# Antibody Fv variants against a Terrabacteria cytotoxin

The target is a cytotoxin from the Terrabacteria group, possibly a single domain of it.

Target sequence: MIVGRTERFKRAAKKLSREDRARLDRALERFAQNPSHPSLGVKRIQATDRIWEGRASDSLRFTFERIEAGIVLRNVGAHDETLKNP

Starting Fv: VH: EVQLVESGGALVQPGRSLRLSCAASGFTLKNYDMHWVRQAPGKGLEWVSGIYYYGGTIGYADSVKGRFTISRDNAKNSLYLQVNSLRAEDTALYYCVKDPHAPEDAKTPEELNQYWGQGTLVTVSS VL: DIVMTQFPLSLPVTPGEPASISCRSSQSLVDVLDETSLDWYLQKPGQSPQLLIYLASNRASGVPDRFSGSGSGTDFTLKISRVEAEDVGVYYCMQGYPPRTFGQGTRLEIK

A model of the two together, with the target as the first chain:
């Protein structure tokens, strides 16, 4: 399922508290089991062909793209950060 | 110099409430993850609650959910724990804890280091 | 909740000798970035706890290099290469996933 992580994603994830990183991990586990899980709120980012957004918590978002081999994680952070830099 | 000073601990009967305070100096409290950790007399450590800088989330241990509320007052540079419906098993020394920033972002001593206060004692007894 | 189990619970040592404390988690502590959310603390008699090791193997600022941490997944070890009198106290492992949980503690004593 997840086949890659951008350098932006890695840097952004390292800035999260351990608790927020754990929330991200749990959201990604739910995503792998059920991409349609209601808590994730997965949706395509308007103005992009292949970039999607999911919700790790009320305040924490992640972005990804779908490629033939699977999913590439792109960014994580507050909603306005992931809107500006998907 | 970073300091954390807890207060508000007391001897109280079961079912009563207290407000624990942690006065911070030497750093801006709202810019760091902050926690309450307790230690029953002669026992080990138990994480109670955390309030997180990034994202603004709040967490509680299952043993205190619904009874305890963590909060902060940025103007007073202080952390609080409202402890309601106190039980005998809540008897403990309550520590205020400041976490460091992530290693990649930390440069100054207050960003690099974790700090603990001296604790404030809550005794719940009939 | 992730359960943290320490062994031994009591560790008498002779000064100058090595010591080793084990910690086991009920599930993997490795995250999506391949980092391990496991810390070690020392609480000296009459003092607040102090951080020794973070993320399994990194020494906190000011911690002597005789302390080292290792392990990944569910099994972790704190080693003291040469125990000194000032190392007396209770050692705790902690996992950092919410809710954070501590091991029961290992009391290190000079025999």
């Amino acid at each position: 399922m997840i086949v890659g992580r951008t350098e932006r994603f890695k840097r952004a994830a390292k800035k999260l508290s351990r608790e927020d990183r754990a929330r991200l991990d749990r959201a990604l586990e739910r995503f792998a089991q059920n991409p349609s899980h209601p808590s994730l709120g997965v949706k395509r980012i308007q103005a992009t062909d292949r970039i999607w957004e999911g919700r790790a918590s009320d305040s924490l978002r992640f972005t990804f793209e779908r490629i033939e081999a699977g999913i590439v994680l792109r960014n994580v952070g507050a909603h306005d950060e992931t809107l500006k830099n998907p | 110099e970073v300091q954390l000073v807890e207060s508000g601990g007391a001897l109280v009967q079961p079912g009563r409430s207290l407000r624990l305070s942690c006065a911070a100096s030497g750093f801006t409290l709202k810019n760091y993850d902050m926690h309450w950790v307790r230690q029953a007399p002669g026992k080990g450590l138990e994480w109670v609650s955390g309030i997180y800088y990034y994202g603004g989330t709040i967490g509680y241990a299952d043993s205190v959910k619904g009874r305890f509320t963590i909060s902060r007052d940025n103007a007073k540079n202080s952390l609080y724990l409202q402890v309601n419906s106190l039980r005998a098993e809540d008897t403990a020394l309550y520590y205020c804890v400041k976490d460091p920033h992530a290693p990649e972002d930390a440069k100054t001593p207050e960003e690099l280091n974790q700090y603990w206060g001296q604790g404030t004692l809550v005794t719940v007894s009939s | 909740d992730i359960v943290m189990t320490q062994f031994p619970l009591s560790l008498p040592v002779t000064p100058g000798e090595p010591a080793s404390i084990s910690c086991r988690s009920s599930q993997s502590l490795v995250d999506v970035l391949d980092e391990t959310s496991l810390d070690w603390y020392l609480q000296k008699p009459g003092q607040s706890p102090q951080l020794l090791i973070y993320l399994a193997s990194n020494r906190a600022s000011g911690v002597p290099d005789r302390f080292s941490g290792s392990g990944s997944g569910t099994d972790f070890t704190l080693k003291i290469s040469r125990v000194e009198a000032e190392d007396v106290g209770v050692y705790y492992c902690m996992q950092g996933y919410p809710p954070r949980t501590f091991g029961q503690g290992t009391r290190l004593e000079i025999k």

All structures and binding effects described here are computed predictions, and none has been measured.

## H:Tyr53Phe and L:Pro98Asn

The predicted outcome of H:Tyr53Phe with L:Pro98Asn is a loss of binding relative to the starting design. (H: and L: mark the antibody's heavy and light chains, each numbered sequentially; unprefixed residues are the target's.) H:Tyr53 has no stable target contact, whereas L:Pro98 in CDR-L3 rests against helical Glu19 and Ala22. The mutant cannot be placed reliably on the target, so its contacts are unknown. Neither swap is kept.

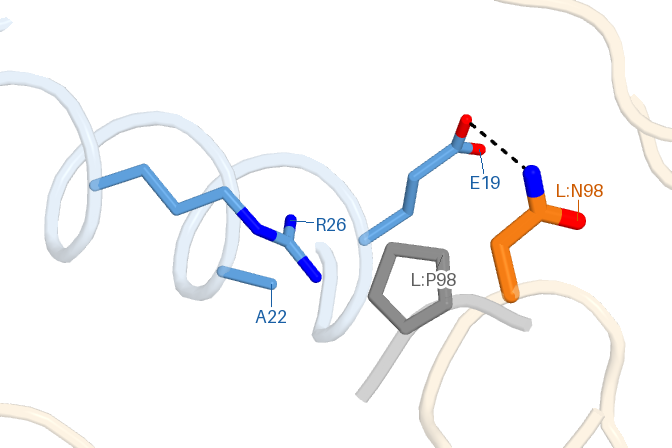
L:Pro98Asn near Glu19, Ala22 and Arg26, with the old side chain gray, the new one orange and target residues blue. Here and below, any dashes link polar atoms that lie close in one sampled model; only those that persist from model to model count as bonds in the text.

## H:Asp105Ser and L:Asp39Glu

Against the starting design, the H:Asp105Ser, L:Asp39Glu mutant is predicted to bind more weakly. H:Asp105 only grazes Lys15, while L:Asp39 forms a salt bridge with Arg18. Glutamate keeps the charge, but its extra length may misalign that bridge. The mutant's position is too uncertain to confirm this or separate the swaps.

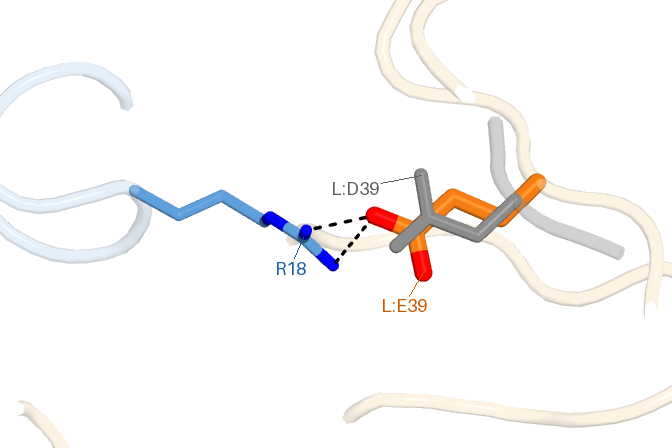
L:Asp39Glu beside Arg18.

## H:Asp105Tyr and L:Val32Tyr

The modelled complex with H:Asp105Tyr and L:Val32Tyr is less tight than the starting one. L:Val32 in CDR-L1 makes backbone hydrogen bonds to Arg5 and Asp25 and lies against Asp25 and Leu28. An aromatic ring may fit this site poorly, although the swap at the marginal H:Asp105 could also contribute. No dependable binding mode emerges.

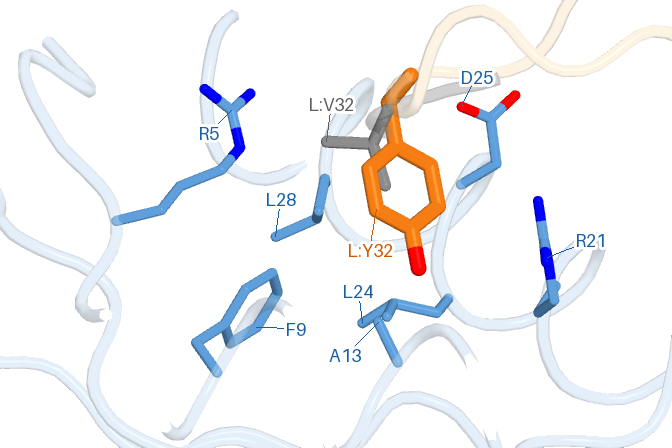
L:Val32Tyr among Arg5, Phe9, Ala13, Arg21, Leu24, Asp25 and Leu28.

## H:Tyr52Ser and L:Val32Pro

The computed effect of H:Tyr52Ser with L:Val32Pro is a loss of binding. Serine removes the CDR-H2 ring that lies against Glu19. Proline has no backbone NH and restricts loop shape, which could disturb the hydrogen bonds to Arg5 and Asp25. Either might explain why the mutant finds no settled position.

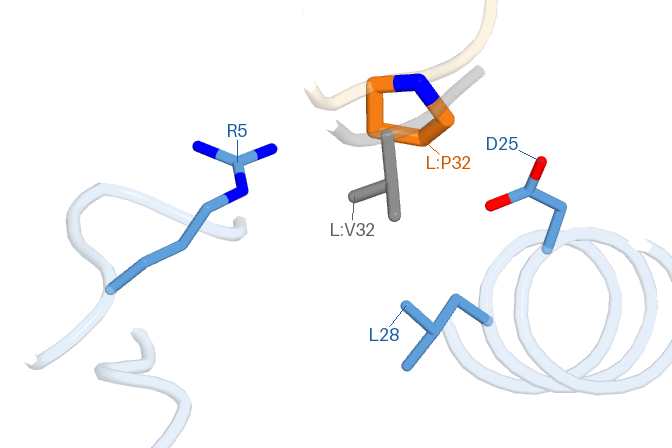
L:Val32Pro, laid onto the earlier design's pose, with Arg5, Asp25 and Leu28.

## L:Val32Ile and L:Pro98Leu

Compared with the starting design, the L:Val32Ile, L:Pro98Leu mutant is expected to bind more weakly. Isoleucine adds one carbon near Asp25 and Leu28, and leucine replaces the compact ring against Glu19 and Ala22 with a longer, branched chain. The modelled placement is unreliable, and the loss cannot be assigned to either swap.

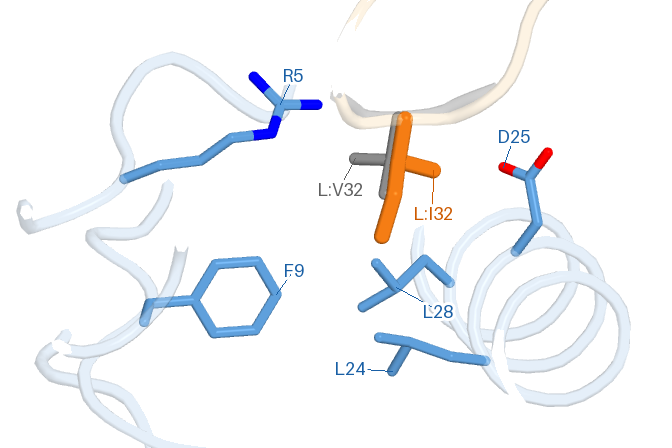
L:Val32Ile among Arg5, Phe9, Leu24, Asp25 and Leu28.

## H:Tyr54Leu and H:Asp105Pro

The complex with H:Tyr54Leu and H:Asp105Pro is predicted to be about as tight as the starting one. H:Tyr54 leans on Leu16, whereas leucine only brushes Leu16, Asp20, Ser59, Leu60 and Ala78. H:Pro105 makes no lasting contact. Meanwhile, H:His101 gains a hydrogen bond to the Lys15 backbone and packing against Leu16 and Ser17, perhaps offsetting the lost ring. The starting design is retained.

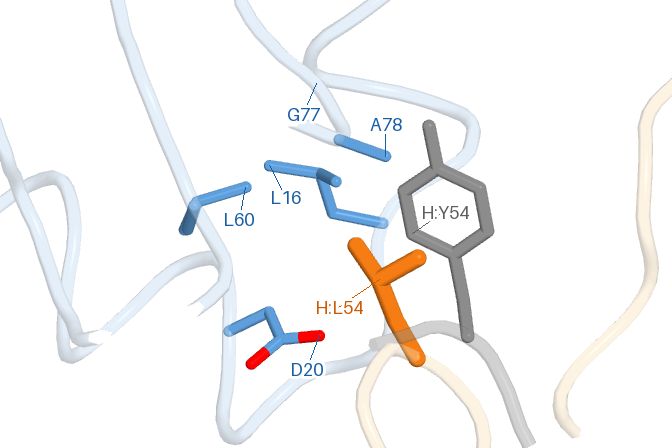
H:Tyr54Leu near Leu16, Asp20, Leu60, Gly77 and Ala78.

## L:Asp31Asn

The predicted outcome of L:Asp31Asn is weaker engagement of the target. L:Asp31 in CDR-L1 lies against Arg21 and forms a salt bridge with it. Asparagine has nearly the same shape but no charge, and the mutant has no well-defined placement. This single swap suggests that the negative charge itself matters.

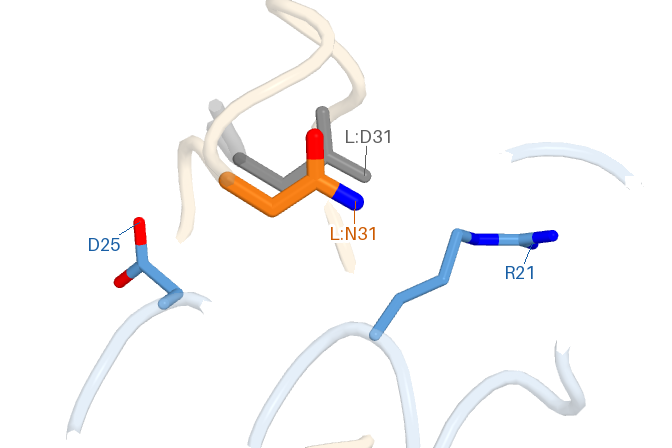
L:Asp31Asn beside Arg21 and Asp25.

## H:His35Lys and H:Tyr52Lys

Against the starting design, the H:His35Lys, H:Tyr52Lys mutant is computed to bind more weakly. H:His35 just reaches Glu19, and H:Tyr52 rests against it. Lysines could in principle pair with this acid, yet no trustworthy complex results. Losing the tyrosine ring, or adding positive charge close to Arg18, may outweigh any attraction.

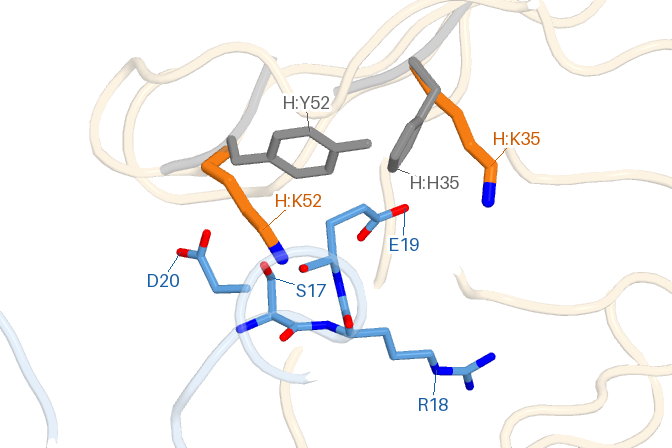
H:Tyr52Lys and H:His35Lys, laid onto the earlier design's pose, with Ser17, Arg18, Glu19 and Asp20.

## L:Pro98Asn

The complex with L:Pro98Asn alone is predicted to be less tight than the starting one, and its geometry is unresolved. This swap is therefore enough to account for the loss seen when it accompanies H:Tyr53Phe. The neutral amide probably gives up proline's fit against Glu19 and Ala22 without gaining anything comparable.

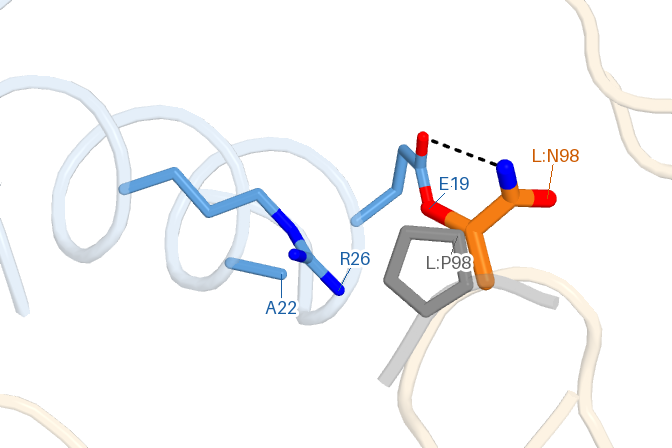
L:Pro98Asn near Glu19, Ala22 and Arg26.

## H:Leu112Phe and L:Val32Ile

The predicted outcome of H:Leu112Phe with L:Val32Ile is improved binding. Neither residue at H:112 in CDR-H3 has a stable target contact. L:Ile32 keeps the backbone bonds to Arg5 and Asp25 and the contact with Leu28, while its packing shifts from Asp25 to Arg5. H:Glu104 gains packing and a salt bridge with Lys15, and L:Asp31 stops packing against Arg21.

Isoleucine may fill its site better, which would point to L:Pro98Leu in the earlier loss, but an indirect effect of H:Phe112 is also possible. Both swaps carry forward in the best design so far.

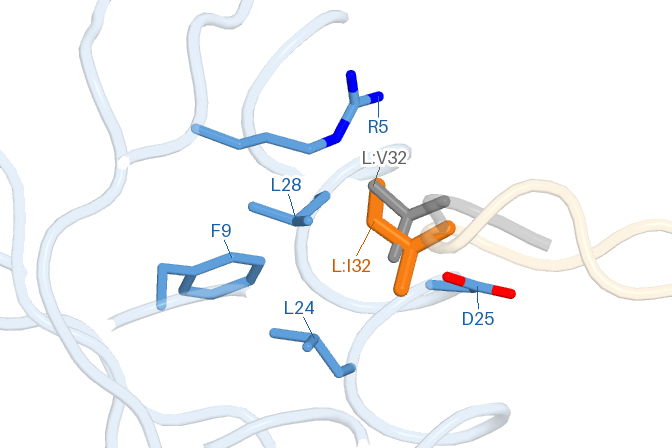
L:Val32Ile with Arg5, Phe9, Leu24, Asp25 and Leu28.

## L:Ser37Asn

Compared with the best design so far, the L:Ser37Asn mutant is expected to bind more tightly. Serine at this CDR-L1 position scarcely reaches Arg18, whereas the longer asparagine hydrogen bonds to it, a plausible source of the gain. L:Ile32 also picks up the hydrophobic Phe9 and Leu73, and H:Asp33 bonds to Ser17, although H:Tyr54 leaves Leu16. The swap is kept.

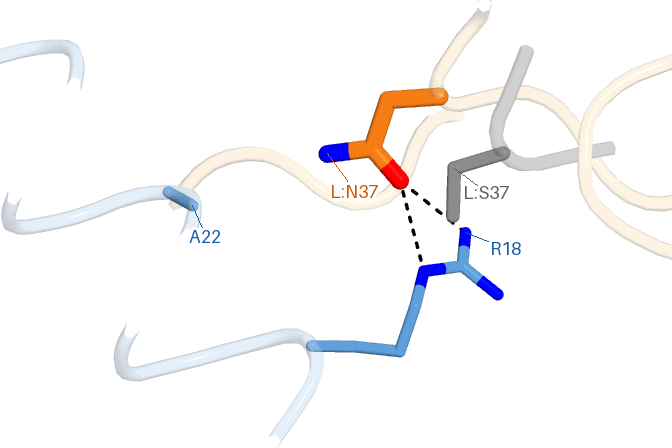
L:Ser37Asn near Arg18 and Ala22.

## H:Gly55Leu

The modelled complex with H:Gly55Leu is tighter than that of the best design so far. In that design, the CDR-H2 glycine has no steady target contact. Leucine nestles against Asp20, Leu60 and Ala78, and burying this largely nonpolar patch probably drives the gain. H:Tyr52 now meets Ser17, and H:Tyr54 meets Lys15 and Leu16. H:Asp33 and H:His101 lose their contacts with Ser17, and L:Leu55 leaves Arg18. The swap carries forward.

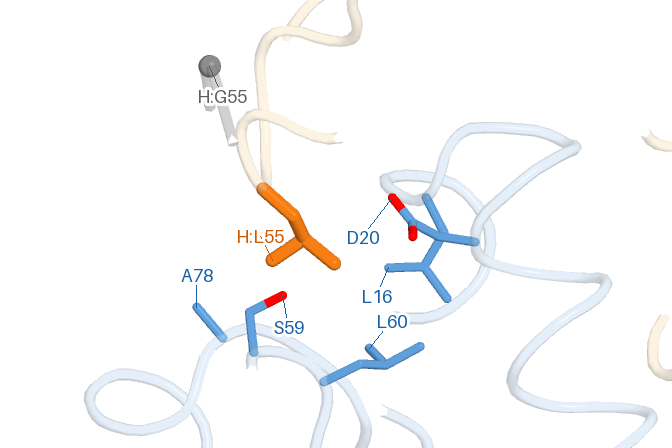
H:Gly55Leu, with the old binder laid onto the new pose, among Leu16, Asp20, Ser59, Leu60 and Ala78.

## L:Asn37Ser and L:Pro98Asp

The computed effect of L:Asn37Ser with L:Pro98Asp is an improvement in binding. The restored serine gives up packing against Arg18 but now holds the hydrogen bond to it. L:Asp98 stays against Glu19, loses Ala22 and forms a salt bridge with Arg23, while H:Leu55 extends to Leu16. That bridge, which asparagine cannot make, is a plausible cause, though neither swap is isolated. This mutant becomes the best design so far.

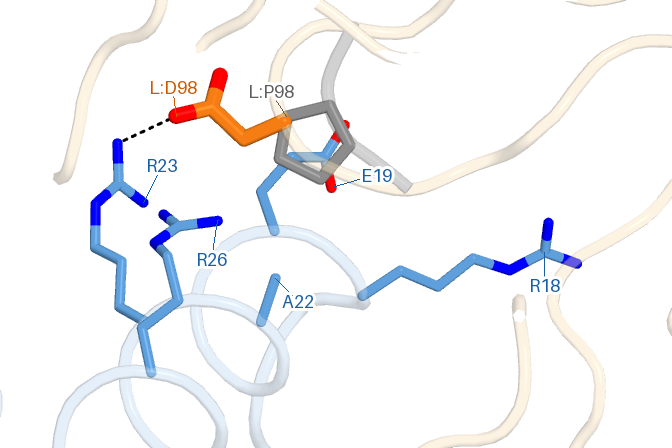
L:Pro98Asp with Arg18, Glu19, Ala22, Arg23 and Arg26.

## H:Leu55Lys and L:Asp39Ser

Against the best design so far, the H:Leu55Lys, L:Asp39Ser mutant is predicted to bind far more weakly. H:Lys55 keeps Ala78 and forms a salt bridge with Asp80, but abandons Leu16, Asp20 and Leu60. L:Ser39 loses the bridge to Arg18. H:Tyr54 also stops packing against Glu81, and H:Thr57 loses its packing and hydrogen bond with Asp20. The new charge pair apparently cannot repay losses on both chains.

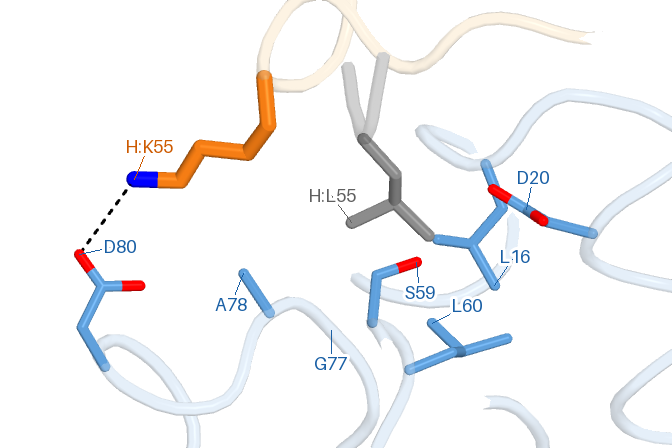
H:Leu55Lys among Leu16, Asp20, Ser59, Leu60, Gly77, Ala78 and Asp80.

## H:Leu55Met and L:Ile32His

The complex with H:Leu55Met and L:Ile32His is expected to be less tight than that of the best design so far. Methionine keeps Leu60 and Ala78 but trades Leu16 and Asp20 for Ser59 and Gly77. Histidine retains the backbone bonds and adds a hydrogen bond to Asp25, yet lies against Asp25 and Glu29 instead of Arg5, Phe9, Leu28 and Leu73. L:Asp31 gains contact with Asp25, while L:Leu33 loses Lys10, Ala13 and Lys14. Reduced hydrophobic burial at either site may explain the result.

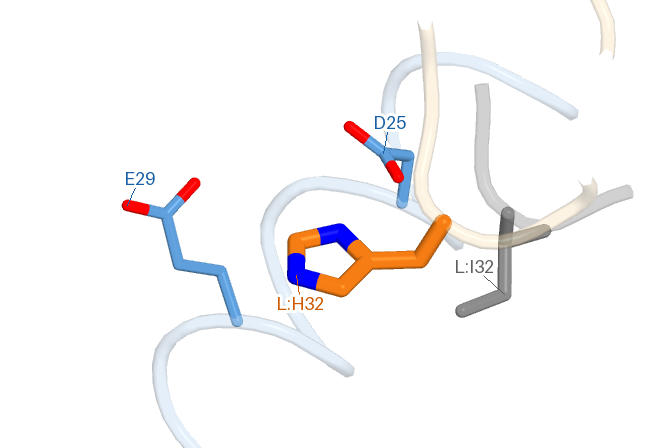
L:Ile32His, with the old binder laid onto the new pose, beside Asp25 and Glu29.

## H:Tyr53Phe

The predicted outcome of H:Tyr53Phe alone is essentially no change in binding. The tyrosine only skims Lys15, and phenylalanine makes no persistent contact. H:His101 also stops packing against Lys15, without evident cost. The hydroxyl appears to contribute little, and the best design so far is retained.

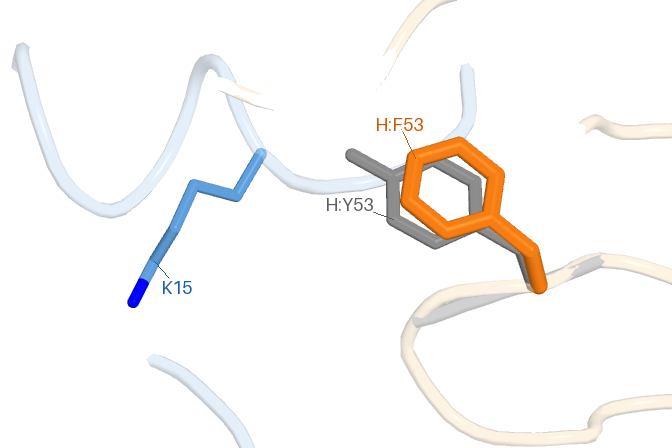
H:Tyr53Phe beside Lys15.

## L:Ile32Phe and L:Asp98Val

Compared with the best design so far, the L:Ile32Phe, L:Asp98Val mutant is computed to bind more weakly. Phenylalanine contacts Phe9, Ala13, Arg21, Leu24 and Asp25, but loses Leu28, Leu73 and the backbone bonds to Arg5 and Asp25. Valine stays against Glu19 but cannot pair with Arg23. H:His101 stops packing against Lys15, and L:Leu33 against Lys14. The ring's new contacts seem unable to replace the lost polar anchors.

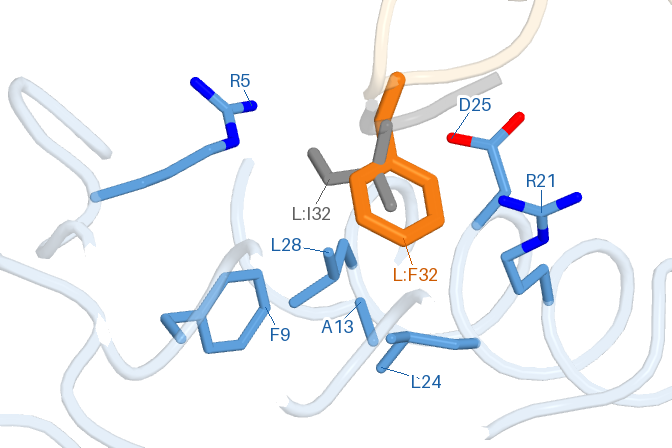
L:Ile32Phe among Arg5, Phe9, Ala13, Arg21, Leu24, Asp25 and Leu28.

## H:Tyr54Arg and L:Ser37Phe

The modelled complex with H:Tyr54Arg and L:Ser37Phe is far less tight than that of the best design so far. By this stage, H:Tyr54 lies against Lys15, Leu16, Gly77 and Glu81, and hydrogen bonds to Glu81 and the Ala78 backbone. Arginine reaches only Lys15, packing against it and bonding to its backbone. L:Phe37 rests on Arg18 and Arg21 but loses the hydrogen bond to Arg18.

H:Leu55 also leaves Leu16, H:Thr57 stops packing against Asp20, and H:His101 loses its bond to the Lys14 backbone. The swaps are not separated, but this broad loss of contact probably explains the size of the drop.

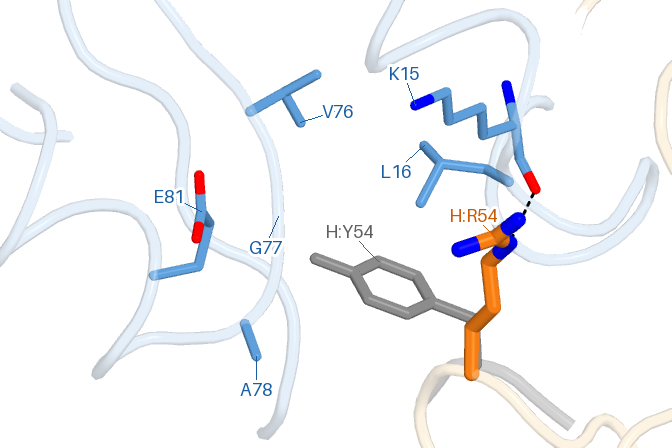
H:Tyr54Arg near Lys15, Leu16, Val76, Gly77, Ala78 and Glu81.

## The final design and what the predictions favor

The best design overall is the one produced by L:Asn37Ser and L:Pro98Asp. It differs from the start by H:Gly55Leu, H:Leu112Phe, L:Val32Ile and L:Pro98Asp. It is predicted to bind far more tightly than the start, and its interface is modelled with confidence.

Final Fv: VH: EVQLVESGGALVQPGRSLRLSCAASGFTLKNYDMHWVRQAPGKGLEWVSGIYYYLGTIGYADSVKGRFTISRDNAKNSLYLQVNSLRAEDTALYYCVKDPHAPEDAKTPEEFNQYWGQGTLVTVSS VL: DIVMTQFPLSLPVTPGEPASISCRSSQSLVDILDETSLDWYLQKPGQSPQLLIYLASNRASGVPDRFSGSGSGTDFTLKISRVEAEDVGVYYCMQGYDPRTFGQGTRLEIK

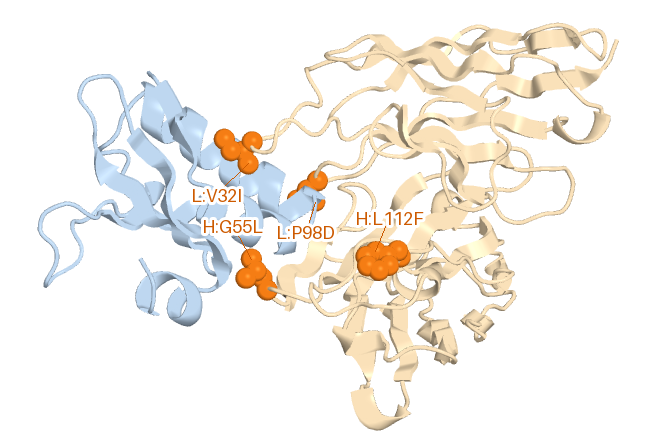
The final complex, with the target pale blue, the binder pale orange and side chains that differ from the start as orange spheres.

The predictions favor branched aliphatic side chains on two hydrophobic patches: isoleucine at L:32 against Phe9, Leu28 and Leu73, with its backbone bonded to Arg5 and Asp25, and leucine at H:55 against Leu16, Leu60 and Ala78. Tyrosine suits H:52, against Ser17 and Glu19, and H:54, which spans Lys15 to Glu81. H:Thr57, H:His101, L:Leu33 and L:Tyr97 add contacts along the helical face.

The target's basic residues favor acidic partners: L:Asp31 for Arg21, L:Glu35 for Lys14 and Arg21, L:Asp34 for Arg5, L:Asp39 for Arg18 and L:Asp98 for Arg23. L:Arg100 supplies the opposite charge for Glu19, and a small hydrogen-bonding residue at L:37 complements Arg18.

The predictions argue against neutralizing L:Asp31, altering L:Asp39, placing rings at L:32 or L:37, using asparagine, leucine or valine at L:98, and putting positive charge at H:52, H:54 or H:55. Most of these warnings come from paired swaps and are correspondingly less certain. Overall, the favored binder covers both hydrophobic patches while keeping its backbone hydrogen bonds and charge pairs intact.